The target is a PIN domain-containing protein from Bacteroidales. The site in question is a patchwork of helices and loops, mixing greasy side chains with charged ones, and the binder is a nanobody modelled against it with all three CDR loops.

Target sequence: MKVYLDTNILIDFVCKRVPFYEGAKRLFALGSIGQFDLVTSSLSIVNTIYIGRKYELPIVKQRIKSILSFVTVCDLQADVVIKSLDSDWKDYEDSVQSMTALKTFADCIVTRNKKDFRKSVIPVYTIDELMSLM

Starting nanobody: EVKLVESGGGLVQPGGSLRLSCAASGRTSSIIVLGWYRQTPGKQRDLVAGINIAGFTKYGDSVKGRFTISRDNTKNTVYLQMNSLKPEDTAVYYCAAKVIIRRSLEEIYYWGQGTQVTVSS

Here is the predicted structure of the unmutated complex.
């Protein structure tokens, strides 16, 4: 099962955002043992660093590096950005993430806010939903 | 359920071309990937090509540049154009549909009956 990670899932983990950190920690632990094939985009990394400026940035960077051994970071390519311009999504960045998930042939998207991805053509789960389906 | 019907297989000389077709019917709205796998006797099915509903494609390494997958969304039909065929392309080609069961995280593959492709002089 290939699982695309919404940017907020990364931020919750590497910035230890309460109350979401514990769920994110469990998901990354499952990825580290190969239960899920975790993927995200290079856009998500850049945005995680941007948000990480509100926290201890050197530690945030170190945590990002630690998960890269088992999280695949997909390139943000021009064809994804351009295809997303034709989308009618409320949030353009979320449409770019959805299109990146499709480009990588992800099986689902994991997010805190399913409403942001309601137009996704592949399944969208919260972490709690994903864990309950295991 | 999804039903898949392949056509277009046959015998061709090395360097030749074939075009495979696969028509999907049934609950096709649940399909996230349509594509082709191939199998030689005694081996597992190998990915040949896949296309998703957004039109992104993927290919097995041995067929990149020679095979092209395309989709007619209005007819739920996927095509495989096979060019520059080699004897090692000889296999049974299966159309496949990947479905994710939302309630169970279950990946389900639906398979056609297969069509033989033989590349030989």
């Amino acid at each position: 099962m290939k699982v695309y990670l919404d940017t907020n899932i990364l931020i919750d983990f590497v910035c230890k955002r309460v109350p979401f950190y514990e769920g994110a920690k469990r998901l990354f632990a499952l990825g580290s043992i190969g239960q899920f094939d975790l993927v995200t985009s290079s856009l998500s990394i850049v945005n995680t660093i941007y948000i990480g400026r509100k926290y201890e940035l050197p530690i945030v960077k170190q945590r990002i590096k630690s998960i890269l051994s088992f999280v695949t970071v997909c390139d943000l390519q021009a064809d994804v950005v351009i295809k997303s311009l034709d989308s009618d999504w409320k949030d353009y960045e979320d449409s770019v993430q959805s299109m990146t998930a499709l480009k990588t042939f992800a099986d689902c998207i994991v997010t805190r806010n399913k409403k942001d991805f309601r137009k996704s053509v592949i399944p969208v789960y919260t972490i709690d939903e994903l864990m309950s389906l295991m | 359920e999804v039903k898949l019907v392949e056509s277009g297989g046959g015998l061709v000389q090395p360097g030749g071309s074939l075009r495979l077709s696969c028509a999907a019917s049934g609950r096709t709205s649940s399909i996230i990937v349509l594509g082709w796998y191939r199998q030689t006797p005694g081996k597992q099915r190998d990915l040949v090509a896949g296309i998703n509903i957004a039109g992104f494609t993927k290919y097995g390494d041995s067929v990149k540049g020679r095979f092209t997958i395309s989709r007619d969304n209005t007819k739920n039909t996927v095509y495989l154009q096979m060019n520059s065929l080699k004897p090692e392309d000889t296999a049974v080609y299966y159309c496949a549909a990947k479905v994710i069961i939302r309630r169970s995280l279950e990946e389900i593959y639906y398979w056609g009956q297969g069509t033989q492709v033989t590349v030989s002089s």

Every structure and outcome here is a computer's prediction, not a lab measurement. Residues are numbered sequentially along each chain, with no antibody numbering scheme. Each step makes its swaps in the nanobody, starting from the best design so far, and is judged against that design.

Should we expect N52W to leave binding intact, or change it?

Result: Change it, much for the worse, the prediction says. Asn52 in CDR2 hydrogen-bonds to the backbone of target Leu102 and rests against target Phe105. With tryptophan, the nanobody has no reliable placement on the target. The big ring probably cannot fit there or reproduce that bond. Asn52 stays.

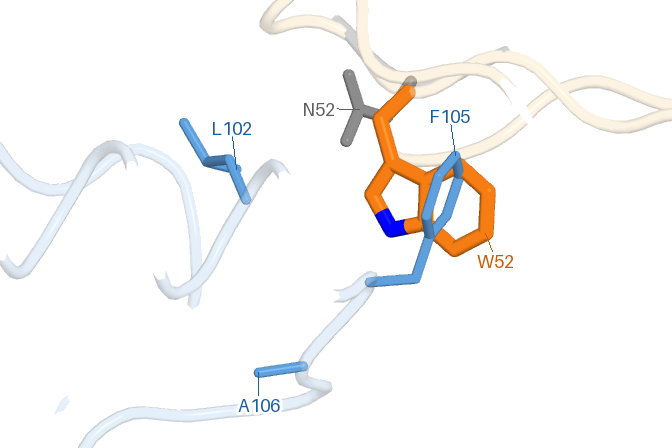
N52W, overlaid on the earlier design's pose, with the old side chain gray, the new one orange, and target Leu102, Phe105 and Ala106 blue. Dashes in these pictures mark polar contacts in a single prediction; some don't hold up in repeat predictions, and the text doesn't count them.

Suppose F56I were introduced. What would happen to binding?

Result: It is predicted to weaken. Phe56 in CDR2 lies across target Lys83, Leu102, Lys103 and Phe105. Isoleucine loses Lys83, and a new contact between binder Ile32 and target Asp107 does not compensate. A broad ring seems to cover this patch better than a short, branched chain, and Phe56 stays.

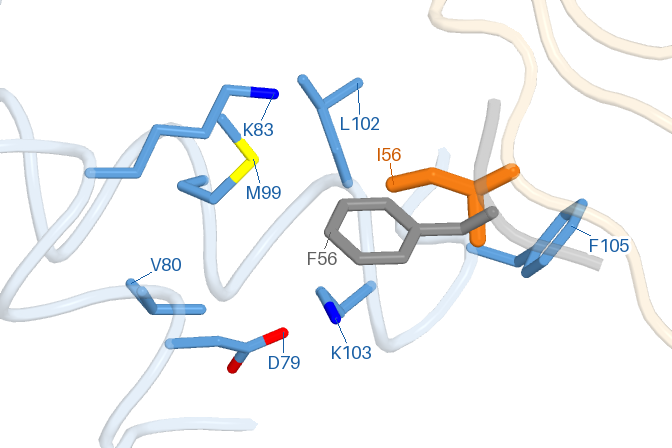
F56I among target Lys83, Leu102, Lys103 and Phe105.

Does K58F+R103F make the association less stable?

Result: Yes, far less stable in the model. Lys58 in CDR2 leans on target Phe105, while Arg103 in CDR3 only grazes target Leu133. The variant finds no convincing pose, so neither swap can be singled out, and both are dropped.

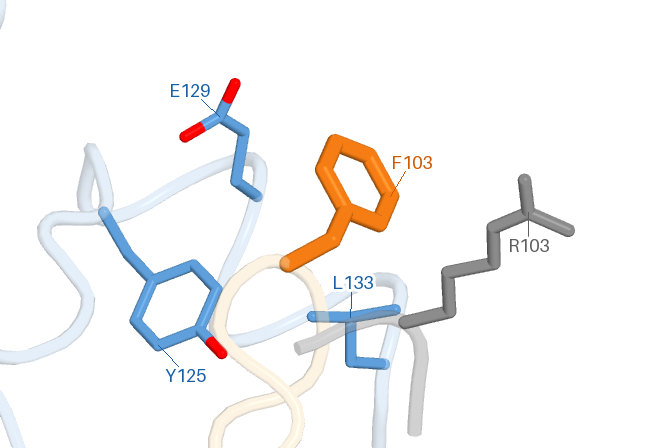
R103F, overlaid on the earlier design's pose, near target Tyr125, Glu129 and Leu133.

Does E107K do anything to binding at all?

Result: Yes, it strengthens predicted binding. Glu107 in CDR3 touches target Met1 but sits close to target Asp107, another negative charge. Lysine merely brushes that aspartate, so the gain plausibly comes from removing repulsion. Nearby, binder Leu105 trades target Tyr125 for Met134, and binder Arg102 leaves target Pro123. E107K is carried forward.

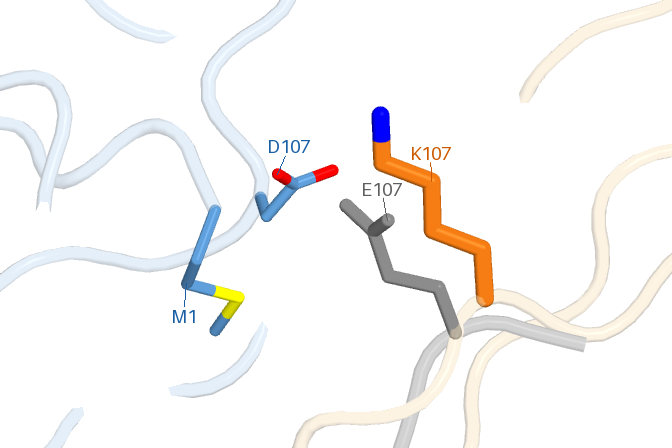
E107K beside target Met1 and Asp107.

Does the F56L+T57V variant hold on more tightly?

Result: Seemingly not; its modelled grip loosens sharply. In the best design so far, binder Phe56 spans target Val80, Lys83, Met99, Leu102, Lys103 and Phe105. Leucine keeps only Leu102 and Lys103, while binder position 57 skims target Phe105 either way. Binder Arg102 regains target Pro123, and binder Leu105 loses target Met1. The missing ring is the likelier cause, though the swaps are not separated. Neither is kept.

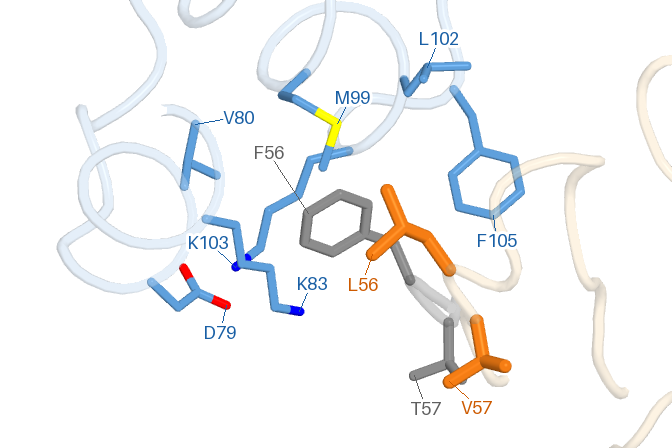
F56L+T57V with target Val80, Lys83, Met99, Leu102, Lys103 and Phe105.

Does N52H+A54T leave binding intact?

Result: No, it badly impairs predicted binding. Binder Asn52 bonds to the backbone of target Leu102, and binder Ala54 nestles against that leucine while its own backbone bonds to target Lys83. The variant has no dependable pose and is dropped. Larger side chains may crowd this close-fitting part of CDR2.

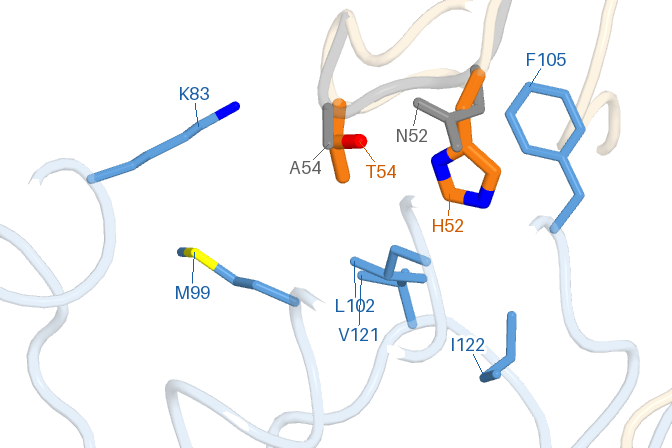
N52H+A54T near target Lys83, Leu102 and Phe105.

Should we expect G50F to leave binding as it is, or change it?

Result: Change it, with a large predicted loss. Gly50 in CDR2 hardly reaches target Phe105. The new ring does reach it, but binder Phe56 loses its own contact there, which suggests competition for space. CDR3 also shifts: Arg102 gains target Pro123 and a bond to the Val121 backbone, and Leu105 trades target Met134 for Tyr125. Gly50 stays.

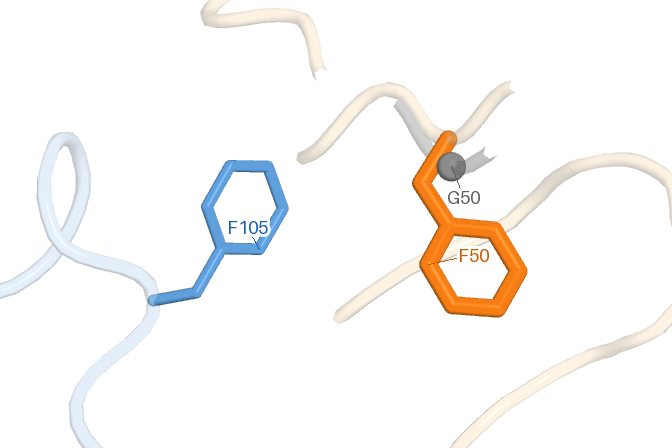
G50F beside target Phe105.

Suppose A54W+L105Y were introduced. What would happen to binding?

Result: It is expected to weaken greatly. Binder Ala54 sits against target Lys83 and Leu102, while Leu105 in CDR3 occupies a greasy patch of target Met1, Leu130, Leu133 and Met134. With both enlarged, the model cannot settle on a placement. Either ring could be too bulky, and the pair is dropped.

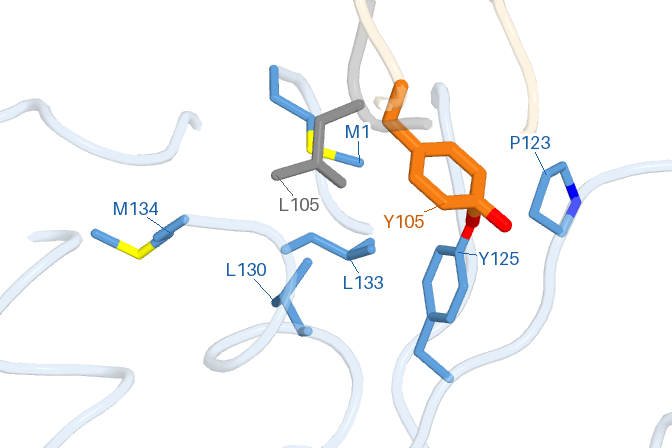
L105Y among target Met1, Tyr125, Leu130, Leu133 and Met134.

Does S104I make the association less stable?

Result: Yes, its computed stability falls. Ser104 in CDR3 lightly touches target Tyr125, and isoleucine just as lightly touches target Leu133. These contacts do not explain the loss. Ser104 stays.

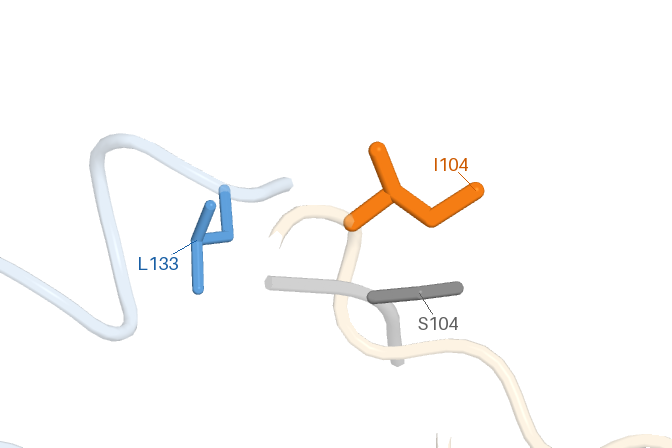
S104I near target Leu133.

Does K98I do anything to binding at all?

Result: Not really, it is predicted to be neutral. Lys98 in CDR3 forms a salt bridge with target Asp107, whereas isoleucine makes no lasting contact with the target. The bridge may be worth little, or a new hydrogen bond from binder Arg102 to the backbone of target Val121 may offset its loss. Lys98 stays.

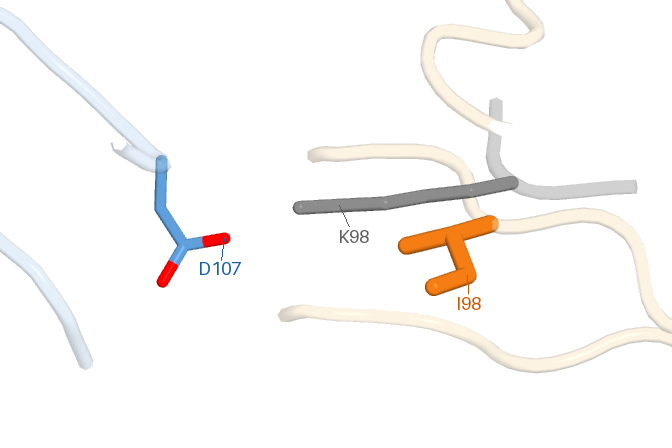
K98I near target Asp107.

Does the I32L+N52D variant hold on more tightly?

Result: Seemingly not; its predicted grip is much looser. Ile32 in CDR1 only skirts target Val121 and Ile122, while binder Asn52 bonds to the backbone of target Leu102. The variant yields no trustworthy pose. Aspartate has asparagine's shape but is charged and cannot donate a side-chain hydrogen bond, a plausible explanation, though I32L may contribute. Both are dropped.

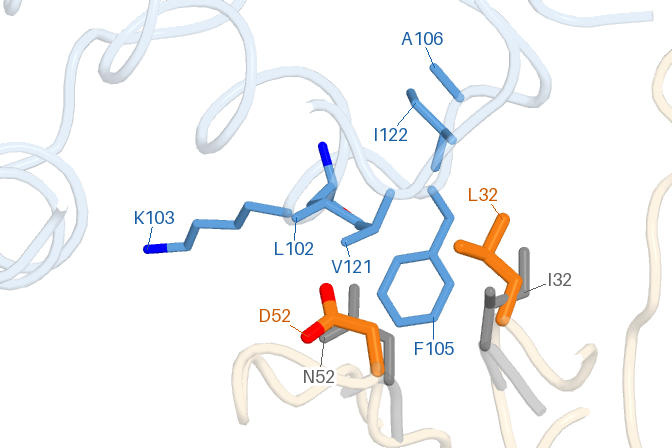
I32L+N52D with target Leu102, Phe105, Val121 and Ile122.

Does I100V leave binding intact?

Result: Yes, and it improves it in the prediction. Ile100 in CDR3 contacts target Ile122 and Pro123. Valine, a carbon shorter, keeps only Pro123, while binder Leu105 regains target Tyr125. The loop may settle differently, but the contacts give no clear reason for the gain. I100V joins E107K.

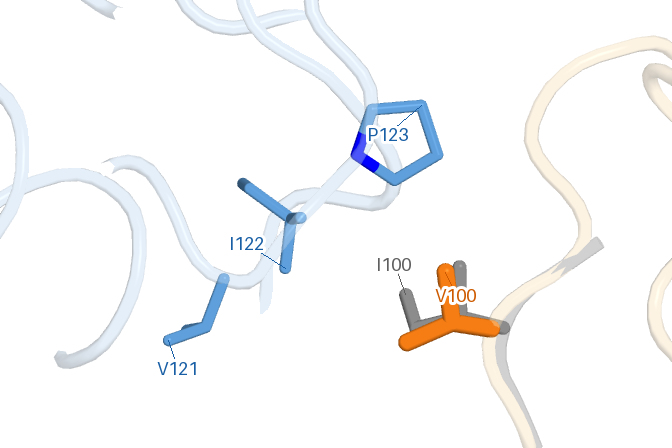
I100V beside target Val121, Ile122 and Pro123.

Should we expect I32Y+R103G to leave binding intact, or change it?

Result: Change it, for the better, the model says. Where binder Ile32 makes only glancing contact, tyrosine fits against target Leu102, Phe105 and Ile122 and hydrogen-bonds to the backbone of target Ala106. A ring with a polar tip seems well suited to greasy walls beside exposed backbone.

In CDR3, Arg103 grazes target Tyr125 and Leu133, whereas Gly103 makes a backbone hydrogen bond to Tyr125, and binder Leu105 lets go of that tyrosine. Either swap could drive the gain, and both are carried forward.

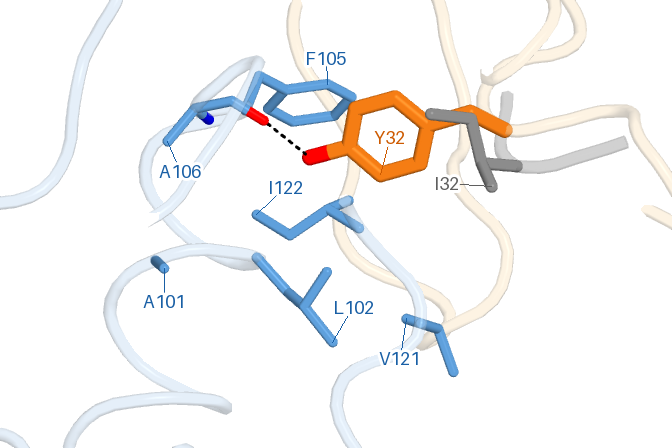
I32Y among target Leu102, Phe105, Ala106 and Ile122.

Suppose R102W were introduced. What would happen to binding?

Result: Little change is predicted. Binder Arg102 rests on target Pro123, and tryptophan keeps that contact while adding target Ile122. Touching more surface brings no evident benefit here, so Arg102 stays.

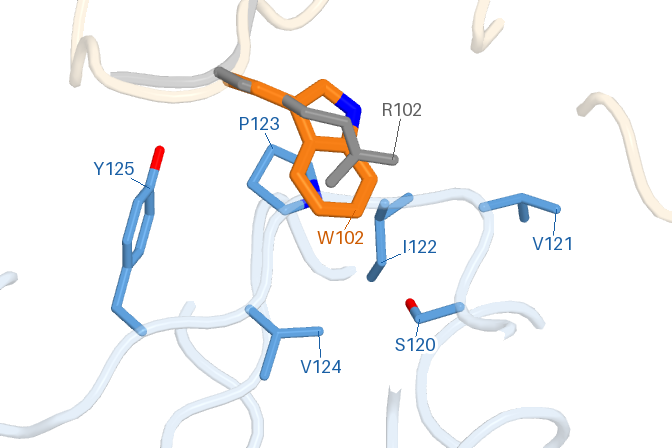
R102W beside target Ile122, Pro123 and Tyr125.

Does G50W make the association less stable?

Result: Yes, the modelled association is less stable. Tryptophan presses on target Phe105, which glycine scarcely touches, and binder Phe56 again loses its contact there. Both rings tried at position 50 appear to gain their place at a neighbor's expense. Gly50 stays.

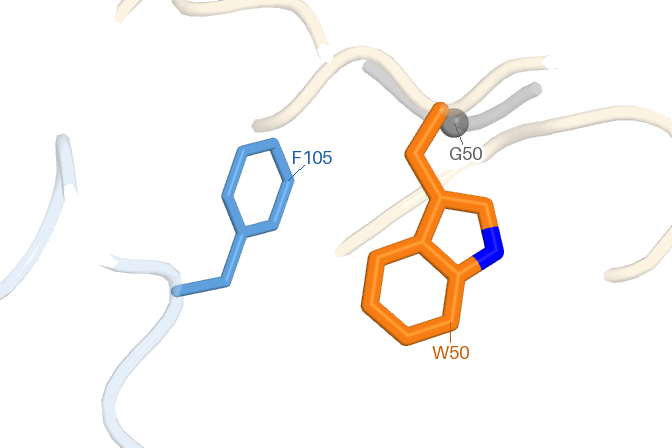
G50W beside target Phe105.

Does R102W+G103N do anything to binding at all?

Result: Not really, the computed effect is neutral. Binder Trp102 again touches target Ile122 as well as Pro123, and binder Asn103 keeps glycine's backbone bond to target Tyr125. That bond evidently does not require glycine. Neither swap is kept.

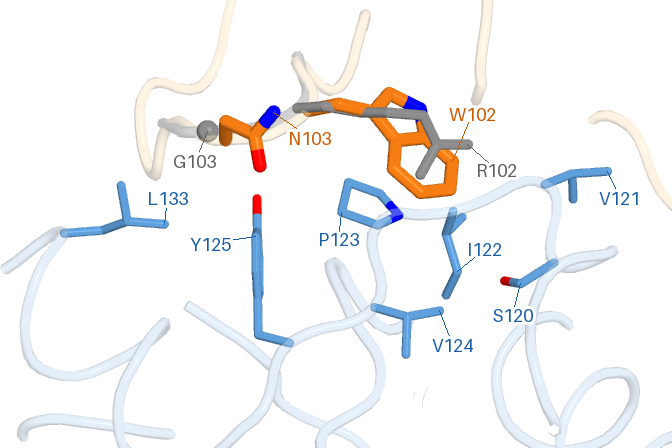
R102W+G103N near target Ile122, Pro123, Tyr125 and Leu133.

Does the V100L variant hold on more tightly?

Result: Seemingly not; its predicted grip stays similar. Binder Val100 contacts target Pro123, and leucine adds target Asp107 and Ile122. Since leucine is as large as the original isoleucine, size alone is unlikely to explain valine's earlier gain, although the surrounding design has changed. Val100 stays.

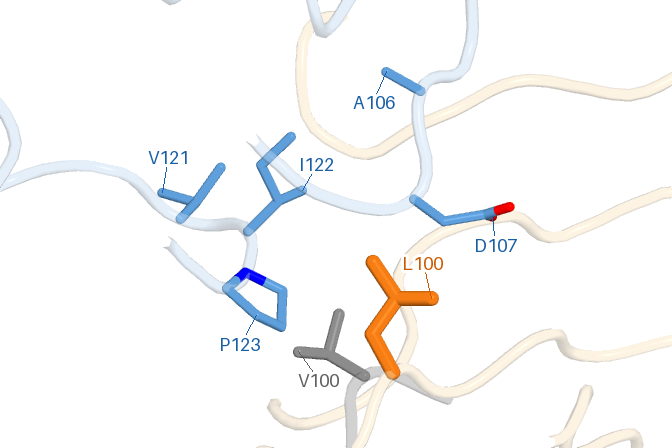
V100L beside target Asp107, Ile122 and Pro123.

The best design overall carries I32Y+I100V+R103G+E107K. It is predicted to bind far better than the starting nanobody, and its interface is modelled with confidence.

Final nanobody: EVKLVESGGGLVQPGGSLRLSCAASGRTSSIYVLGWYRQTPGKQRDLVAGINIAGFTKYGDSVKGRFTISRDNTKNTVYLQMNSLKPEDTAVYYCAAKVVIRGSLEKIYYWGQGTQVTVSS

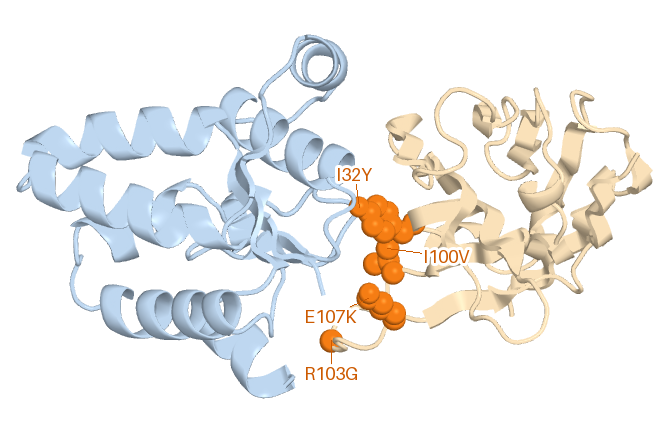
The whole final complex, with the target pale blue, the binder pale orange and the side chains that differ from the start as orange spheres.

So what does this target want? The predictions favor a binder that surrounds target Leu102 and Phe105. On the nanobody, that means a broad ring at Phe56, a compact, neutral hydrogen-bonding side chain at Asn52, and room left free at Gly50 and probably Ala54. Binder Tyr32 adds packing and a bond to the target's backbone, though its benefit is seen only together with Gly103.

In CDR3, the predictions favor valine or leucine at position 100 against target Pro123, glycine or asparagine at 103 with a backbone bond to target Tyr125, and lysine over glutamate at 107. Binder Leu105 remains on the greasy patch around target Leu130, while binder positions 98 and 102 tolerate the swaps tried. The things to avoid are a negative charge beside target Asp107, an aliphatic replacement for binder Phe56, isoleucine at binder position 104, and bulky rings at binder positions 50 and 52.